Scientist: How does a nanobody grip a helical surface that mixes greasy methionine, leucine and proline with polar side chains, and has charged loops on either side?

Colleague: It must cover the nonpolar patches without stranding polar groups. All structures here are computed, so every effect on binding is a prediction, not a measurement.

Scientist: The target is the serum response factor homolog from the Meloidogyne incognita group: GAGSSNCILLPNGKKTKGRVKIKMEYIGNKLRRYTTFSKRKTGIMKKANELSTLTGTQVLLLVASETGHVYAFATSKLKPMILSEPGKQLIQNCLNATEVFPLFPF

The starting nanobody, numbered sequentially rather than by an antibody scheme, is: QVQLQESGGGLVQAGGSLRLSCAASAAISNILVVGWYRQAPGKERAAAAAAFGNGLTYAADSVKGRFTISRDNAKNTVYLQMNSLKPEDTAVYYCAAFFLTEDPGWYWGQGTQVTVSS

A model of the two together, with the target as the first chain:
């Protein structure tokens, strides 16, 4: 981990871990924002799968993109919550989404 | 084999209040999400309000600020408090709950009529 918002410029060397403070702000550049979204979404989906696999816990994760596309990860016991009419309706109402949810296999 | 039974419906004047009950045959601590759905005459059944296990809630714009969901684990019952009722709230109200058990699934009650007169 790194603890500051810096790009610490080292001559091909690195700070051994620097204390880089993570700068959490909206990314203005659209291409960079999309690339970050894609990488971070993939990472959090992987972590959700790891959590459920390693601990046997039930996990539901929904990610709505700025274009309205909804990505979902759901463990087997939680799939019926989002695939049945009452759950689909609640999710659509909360997210105001009209797209079919992608569902990752487990 | 979970069964849900609504009660507390009836006729009420506009501006009045009602509290609906949804009694469950299984422990409501297993409910991950509970919702109240309503079907007005000539309309499709639609979600009015819902609550998740951690207290996160949803309410349709038409009932926001007026409807509140609560639980009583000792009585194994979920409630819908409806305040400032309007004629357009007239509908059959159904509770539906997702039980996260060894056989997870959604269960519905049979419905209770709410009629709000002007």
């Amino acid at each position: 981990g790194a603890g500051s918002s810096n790009c610490i410029l080292l001559p091909n060397g690195k700070k051994t871990k620097g204390r880089v403070k993570i700068k959490m702000e909206y990314i203005g550049n659209k291409l960079r924002r999309y690339t970050t979204f894609s990488k971070r979404k993939t990472g959090i989906m992987k972590k959700a799968n790891e959590l459920s696999t390693l601990t046997g816990t039930q996990v539901l994760l929904l990610v709505a993109s700025e274009t309205g596309h909804v990505y979902a990860f759901a463990t087997s016991k939680l799939k019926p919550m989002i695939l049945s009419e009452p759950g689909k309706q609640l999710i659509q109402n909360c997210l105001n989404a009209t797209e079919v949810f992608p569902l990752f296999p487990f | 084999q979970v069964q849900l039974q609504e009660s507390g419906g009836g006729l009420v004047q506009a501006g009045g209040s009602l509290r609906l009950s949804c009694a469950a045959s299984a422990a409501i601590s297993n409910i991950l999400v509970v919702g109240w759905y309503r079907q007005a005459p000539g309309k499709e059944r639609a979600a009015a309000a819902a609550a998740f296990g951690n207290g996160l809630t949803y309410a349709a714009d038409s009932v926001k600020g007026r409807f509140t969901i609560s639980r009583d684990n000792a009585k194994n019952t979920v409630y819908l408090q409806m305040n400032s009722l309007k004629p357009e709230d007239t509908a059959v109200y159904y509770c539906a709950a997702f039980f996260l058990t060894e056989d997870p699934g959604w269960y519905w009650g049979q419905g209770t009529q709410v009629t709000v007169s002007s």

What does Y58M+L100G do to this first baseline?

Colleague: It comes out behind in the prediction. In CDR2, methionine keeps tyrosine's contacts with target L90, N93 and C94. In CDR3, glycine loses leucine's packing on target K77 and L78, the likelier cost.

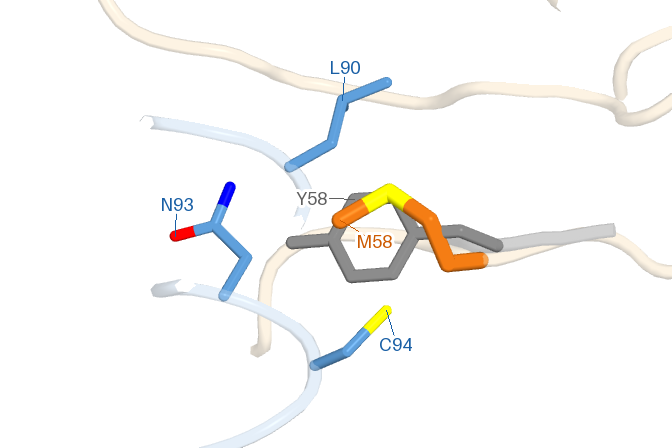
Y58M beside target L90, N93 and C94, with the old side chain gray, the new orange and target residues blue. Here and below, any dashes link polar atoms that lie close in one sampled model; only those that persist from model to model count as bonds in the text.

Scientist: And F98Y+L100I in CDR3?

Colleague: That scores far below the baseline. The original pair covers target K77, L78, P80 and M81, but the variant has no reliable pose, so neither swap can be singled out.

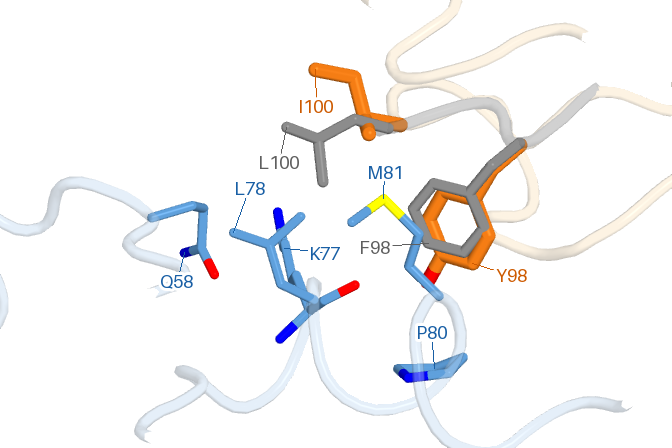
F98Y+L100I laid onto the earlier pose, near target K77, L78, P80 and M81.

Scientist: What about I28T+T57I, in CDR1 and CDR2?

Colleague: It is predicted to improve binding greatly and becomes the baseline. Position 28 makes no lasting contact either way. Isoleucine at 57 reaches target L103, where threonine held nothing, while binder L56 gains target F101 and binder Y58 gains target A97. Broader nonpolar coverage plausibly helps.

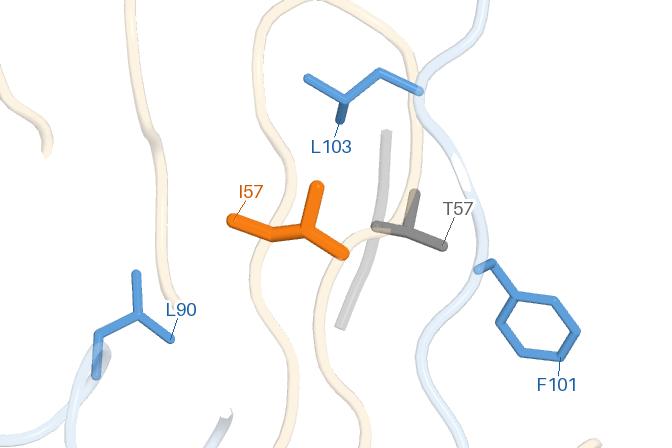
T57I near target L90, F101 and L103, with the old binder laid onto the new pose.

Scientist: Next, A50W+A59R in CDR2?

Colleague: This comes out ahead in the prediction, and both carry forward. Alanine 50 touches only target L90; tryptophan adds target P86 and hydrogen-bonds to target N93. Position 59, previously idle, now forms a salt bridge with target E99 and rests on target F101. These gains seem to outweigh lost framework contacts with target P86 and Q89.

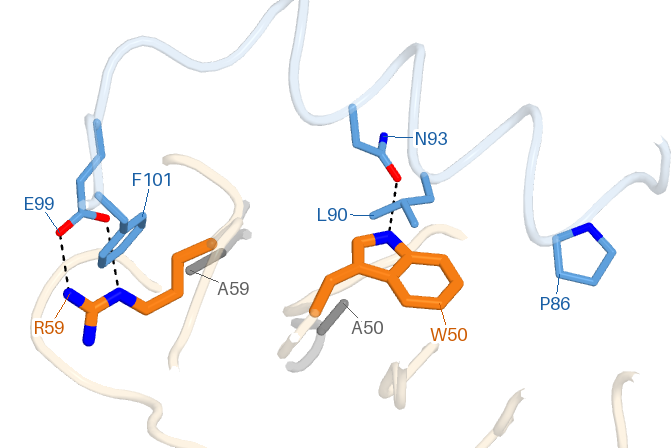
A50W+A59R with target P86, L90, N93, E99 and F101.

Scientist: How does W50D+F52L+L100F+P104I fare?

Colleague: It underperforms badly in silico. Aspartate keeps the bond to target N93 but loses target P86 and puts charge against target L90. CDR2's leucine 52 only grazes target F106, where phenylalanine packed. In CDR3, isoleucine 104 still meets target K77, but phenylalanine 100 disengages and binder E102 loses its salt bridge to that lysine.

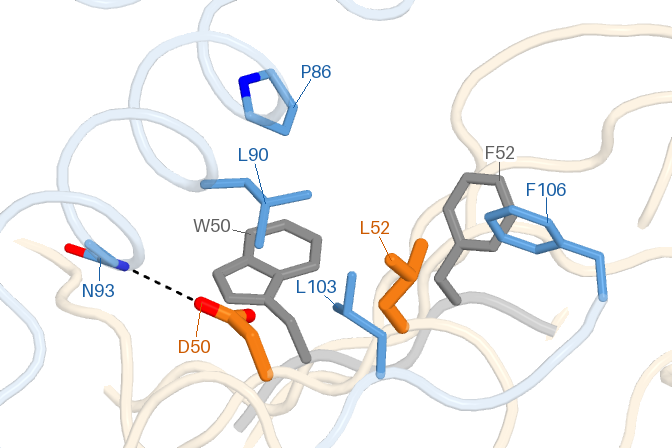
W50D+F52L with target P86, L90, N93, L103 and F106.

Scientist: And L32F+L56T+L100F+E102Q, across all three CDRs?

Colleague: Affinity is expected to fall sharply, and no dependable pose emerges. The replaced leucines lie against target M81, F101, K77 and L78, and glutamine cannot reproduce the salt bridge to target K77. Any could matter.

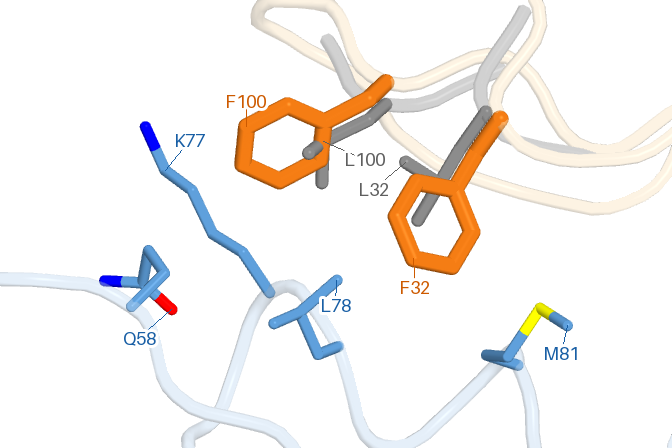
L100F+L32F near target K77, L78 and M81.

Scientist: What of V33A+G55D+F98L+L100N?

Colleague: It scores far below the baseline. Alanine in CDR1 loses target L90, and aspartate in CDR2 merely brushes target L103 and F104. Leucine 98 retains target P80 and M81, while asparagine 100 trades packing for a hydrogen bond to target K77. Binder W50 also loosens, so thinner packing may be responsible.

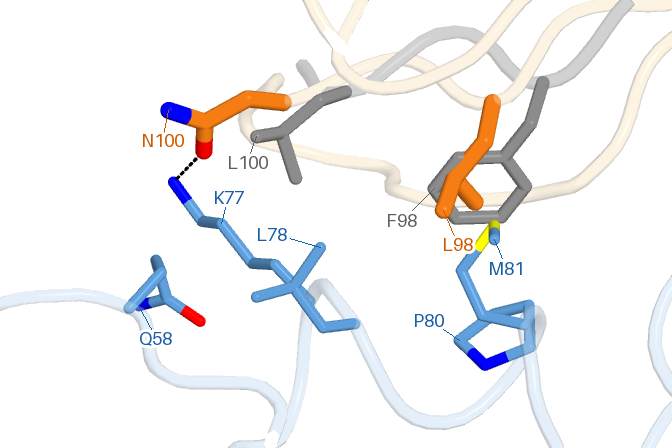
F98L+L100N near target K77, L78, P80 and M81.

Scientist: Then L32D+V33I+R59K+W106T?

Colleague: That is predicted to impair binding severely, without a trustworthy pose. CDR3's W106 normally covers target M81, P86 and G87 and hydrogen-bonds to target S84 and the M81 backbone; threonine is probably too small to substitute. Aspartate 32 would also put charge beside that methionine, though no swap is isolated.

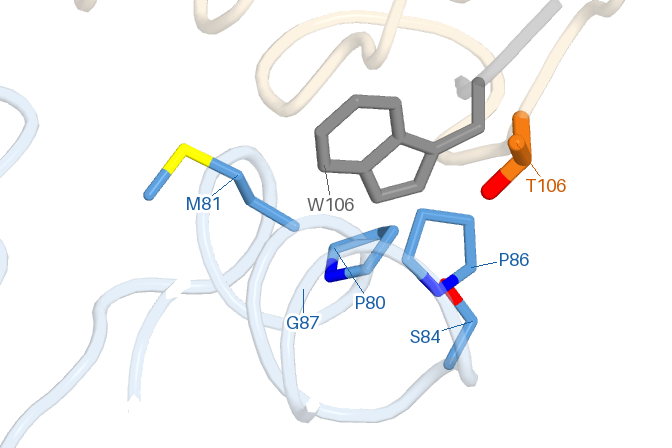
W106T laid onto the earlier pose, near target M81, S84, P86 and G87.

Scientist: What happens with F52L+G105R?

Colleague: It falls far behind in the prediction. Leucine 52 has little of phenylalanine's contact with target F106, and CDR3's arginine, like the glycine, finds no steady partner. The pose shifts, taking binder W50 off target P86 and binder I57 and Y58 off target C94. Losing glycine's flexibility might contribute.

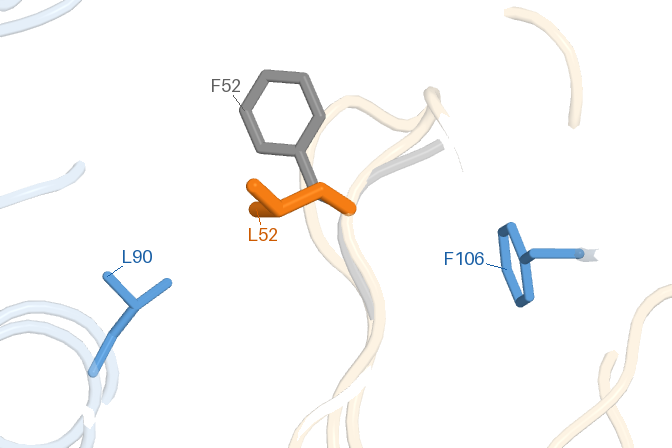
F52L near target L90 and F106.

Scientist: And N30S+F52L+G55K+F98Y?

Colleague: This outperforms the baseline in silico and replaces it. Tyrosine 98 keeps phenylalanine's packing on target P80 and M81 and adds hydrogen bonds to the backbone of target K77 and M81. Lysine 55 lies against target F104, which glycine did not reach. CDR1's position 30 stays uninvolved, and 52 lets go of target F106. Credit is shared, but F52L and F98Y are evidently tolerable in this company.

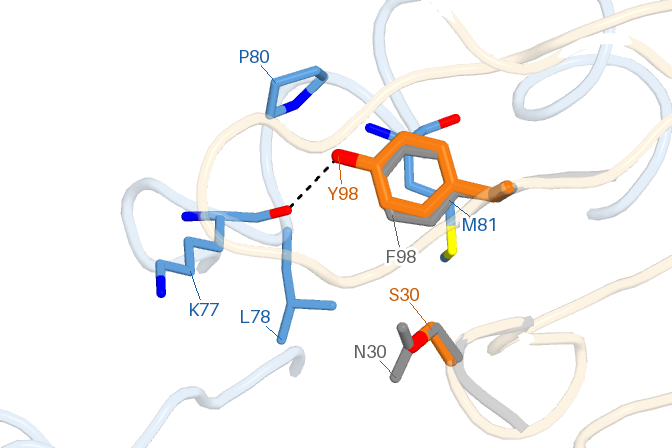
F98Y+N30S, with target K77, L78, P80 and M81.

Scientist: How about L56Q+R59Y?

Colleague: It is expected to reduce affinity greatly. Glutamine moves from target F101 to F106, and tyrosine loses arginine's hold on target E99 and F101. Both swaps thus abandon the same aromatic ring, and the salt bridge goes too.

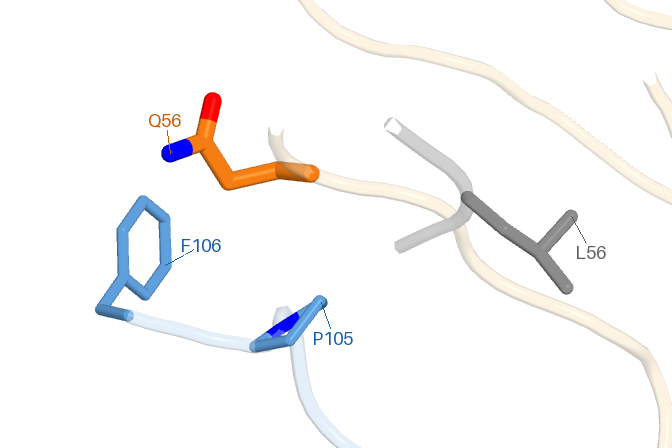
L56Q near target P105 and F106, with the old binder laid onto the new pose.

Scientist: And W50E+L56I+R59Y+T101Q?

Colleague: It scores far lower, with no credible pose. Removing tryptophan from target P86, L90 and N93 and arginine from target E99 plausibly costs most. Isoleucine 56 keeps a nonpolar character, and CDR3's T101 only skims target K77 to begin with.

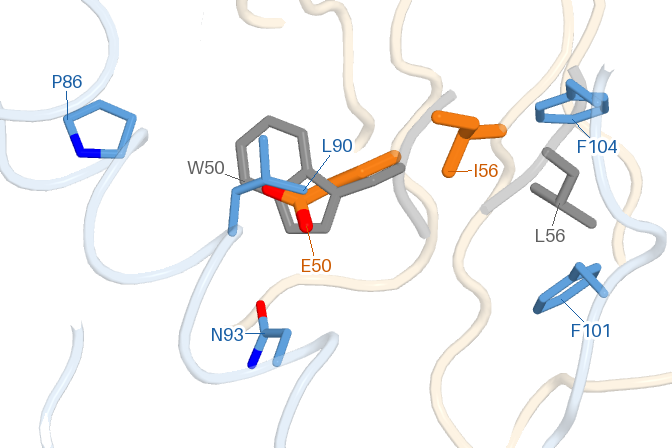
W50E+L56I laid onto the earlier pose, near target P86, L90, N93 and F101.

Scientist: What does L32P+V33L+R59E+P104V give?

Colleague: A large predicted loss of binding. Positions 32 and 104 keep target M81 and K77, respectively, and leucine 33 adds target M81 to L90. Glutamate 59 still touches target F101 but cannot pair with target E99, which turns to framework K64. Charge reversal is a reasonable suspect, alongside binder W50's lost hydrogen bond.

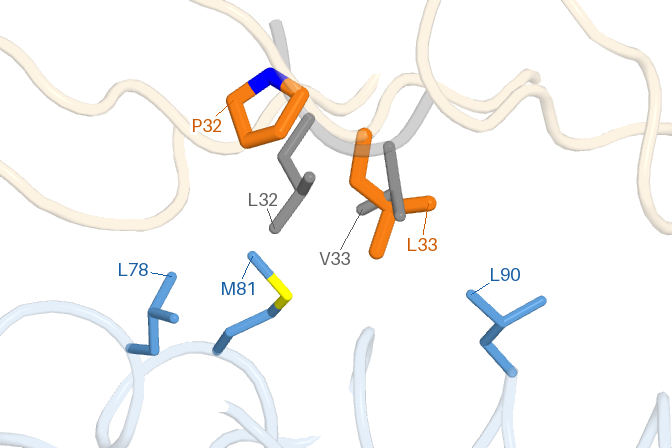
V33L+L32P with target L78, M81 and L90.

Scientist: Next, L56A+I57Y?

Colleague: It comes out far behind in the prediction. Alanine gives up target F101, making a backbone hydrogen bond with target V100 instead. Tyrosine settles on target E99, replacing isoleucine's faint nonpolar contacts. The binder shifts, losing its hold on target P86 through W50 and on target Q89 through Y37.

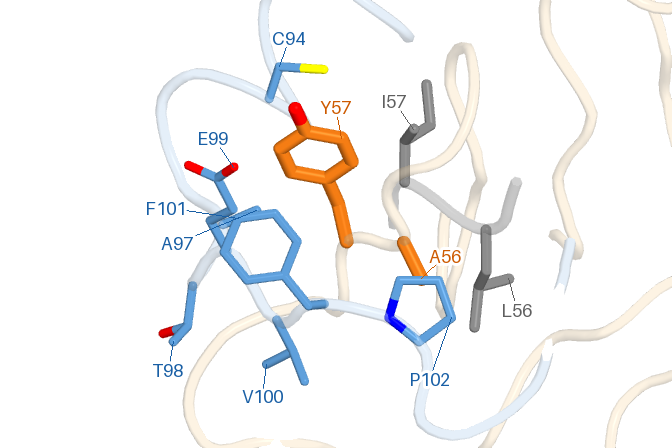
I57Y+L56A near target C94, E99, V100 and F101.

Scientist: And Y58L+Y98W?

Colleague: That underperforms heavily in silico, and its pose is uncertain. Leucine replaces the ring covering target N93, C94 and A97. Tryptophan lacks the hydroxyl that presumably bonds to the backbone of target K77 and M81, and may crowd that spot.

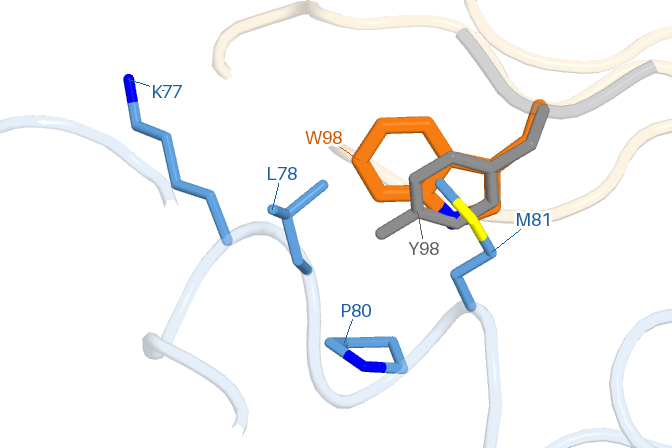
Y98W near target K77, L78, P80 and M81.

Scientist: What about V33I+W50E?

Colleague: Binding is predicted to suffer greatly, again without a convincing pose. Both original residues touch target L90. Isoleucine adds only a carbon, whereas glutamate replaces a broad ring with a charge, making it the likelier culprit.

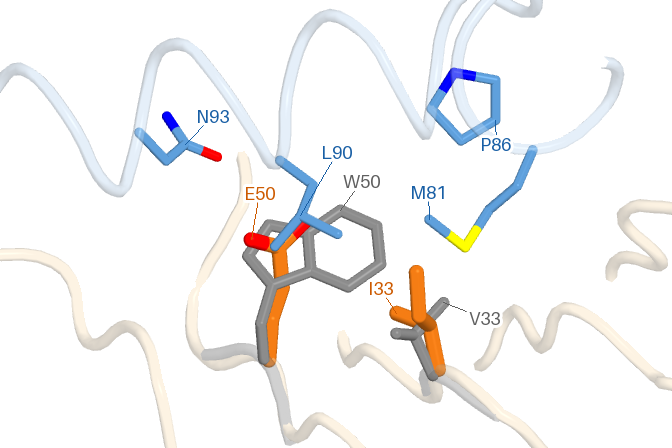
W50E+V33I laid onto the earlier pose, near target M81, P86, L90 and N93.

Scientist: And L32V+L56M+I57V+E102L?

Colleague: It scores about level, so the baseline stays. Valine 32 keeps target M81, methionine keeps target F101, and valine 57 firms up a faint contact with target C94. Leucine 102 forfeits the salt bridge to target K77, which appears dispensable here, unless the other swaps compensate.

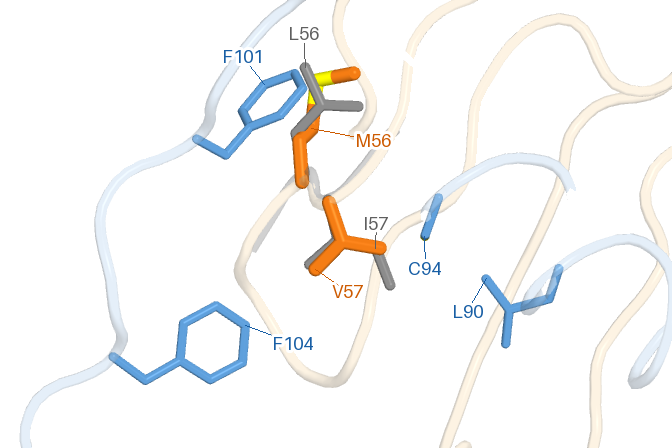
I57V+L56M with target L90, C94, F101 and F104.

Scientist: How does L56I+Y58G do?

Colleague: It is expected to reduce affinity sharply. Isoleucine still meets target F101, but glycine uncovers target N93, C94 and A97. Binder W50 also loses target P86 and its bond to target N93, suggesting that the tyrosine helps position it.

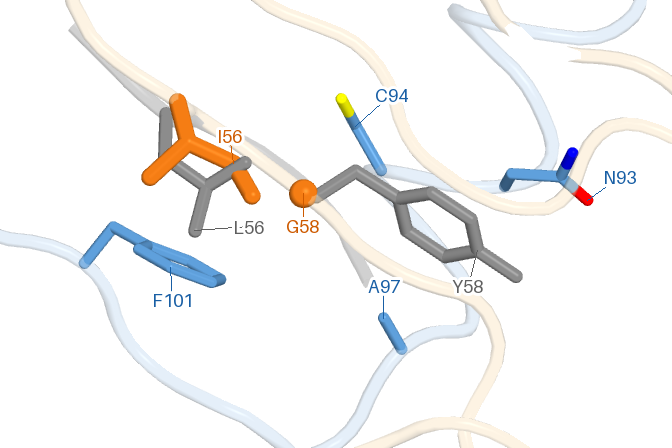
Y58G+L56I near target N93, C94, A97 and F101.

Scientist: And Y58F+R59F?

Colleague: It scores below the baseline. Phenylalanine 58 keeps target N93 and A97 but drops C94. Phenylalanine 59 packs on target E99 and F101 without the salt bridge, so nonpolar contact seems an incomplete substitute.

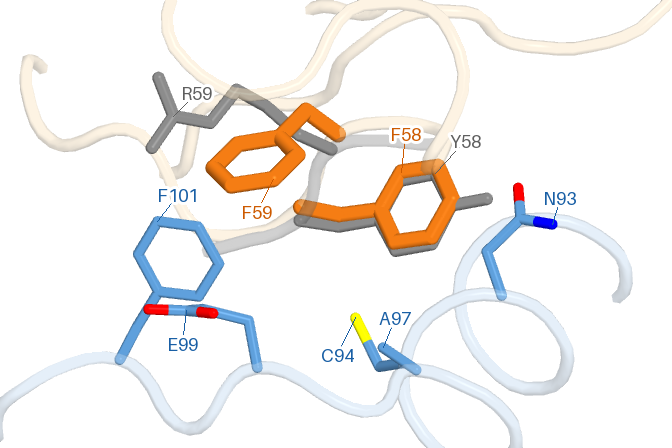
Y58F+R59F with target N93, C94, A97, E99 and F101.

Scientist: Which design is best overall?

Colleague: The one carrying I28T+N30S+A50W+F52L+G55K+T57I+A59R+F98Y. It comes out far ahead of the start in the prediction, with a confidently modeled interface: QVQLQESGGGLVQAGGSLRLSCAASAATSSILVVGWYRQAPGKERAAAAWALGNKLIYRADSVKGRFTISRDNAKNTVYLQMNSLKPEDTAVYYCAAYFLTEDPGWYWGQGTQVTVSS

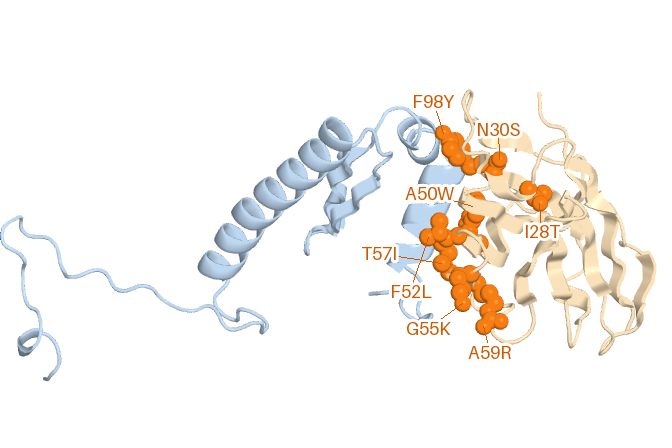
The final complex, target pale blue and binder pale orange, with side chains changed from the start as orange spheres.

Scientist: So what does this target want?

Colleague: The predictions favor aromatics that both pack and hydrogen-bond along its helices: binder W50 at target P86, L90 and N93, binder Y98 at target P80 and M81, and binder W106 from target M81 to G87. Binder Y58 covers target N93, C94 and A97. At the loops, they favor arginine at 59 for target E99, leucine or methionine at 56 for target F101, and leucine at 100 for target K77 and L78. Modest nonpolar side chains suit binder positions 32, 33 and 57.

Since the swaps come in groups, the warnings are inferences: avoid acids at binder positions 50 and 59, small or polar residues at 56, and losing the rings at 58, 98 or 106.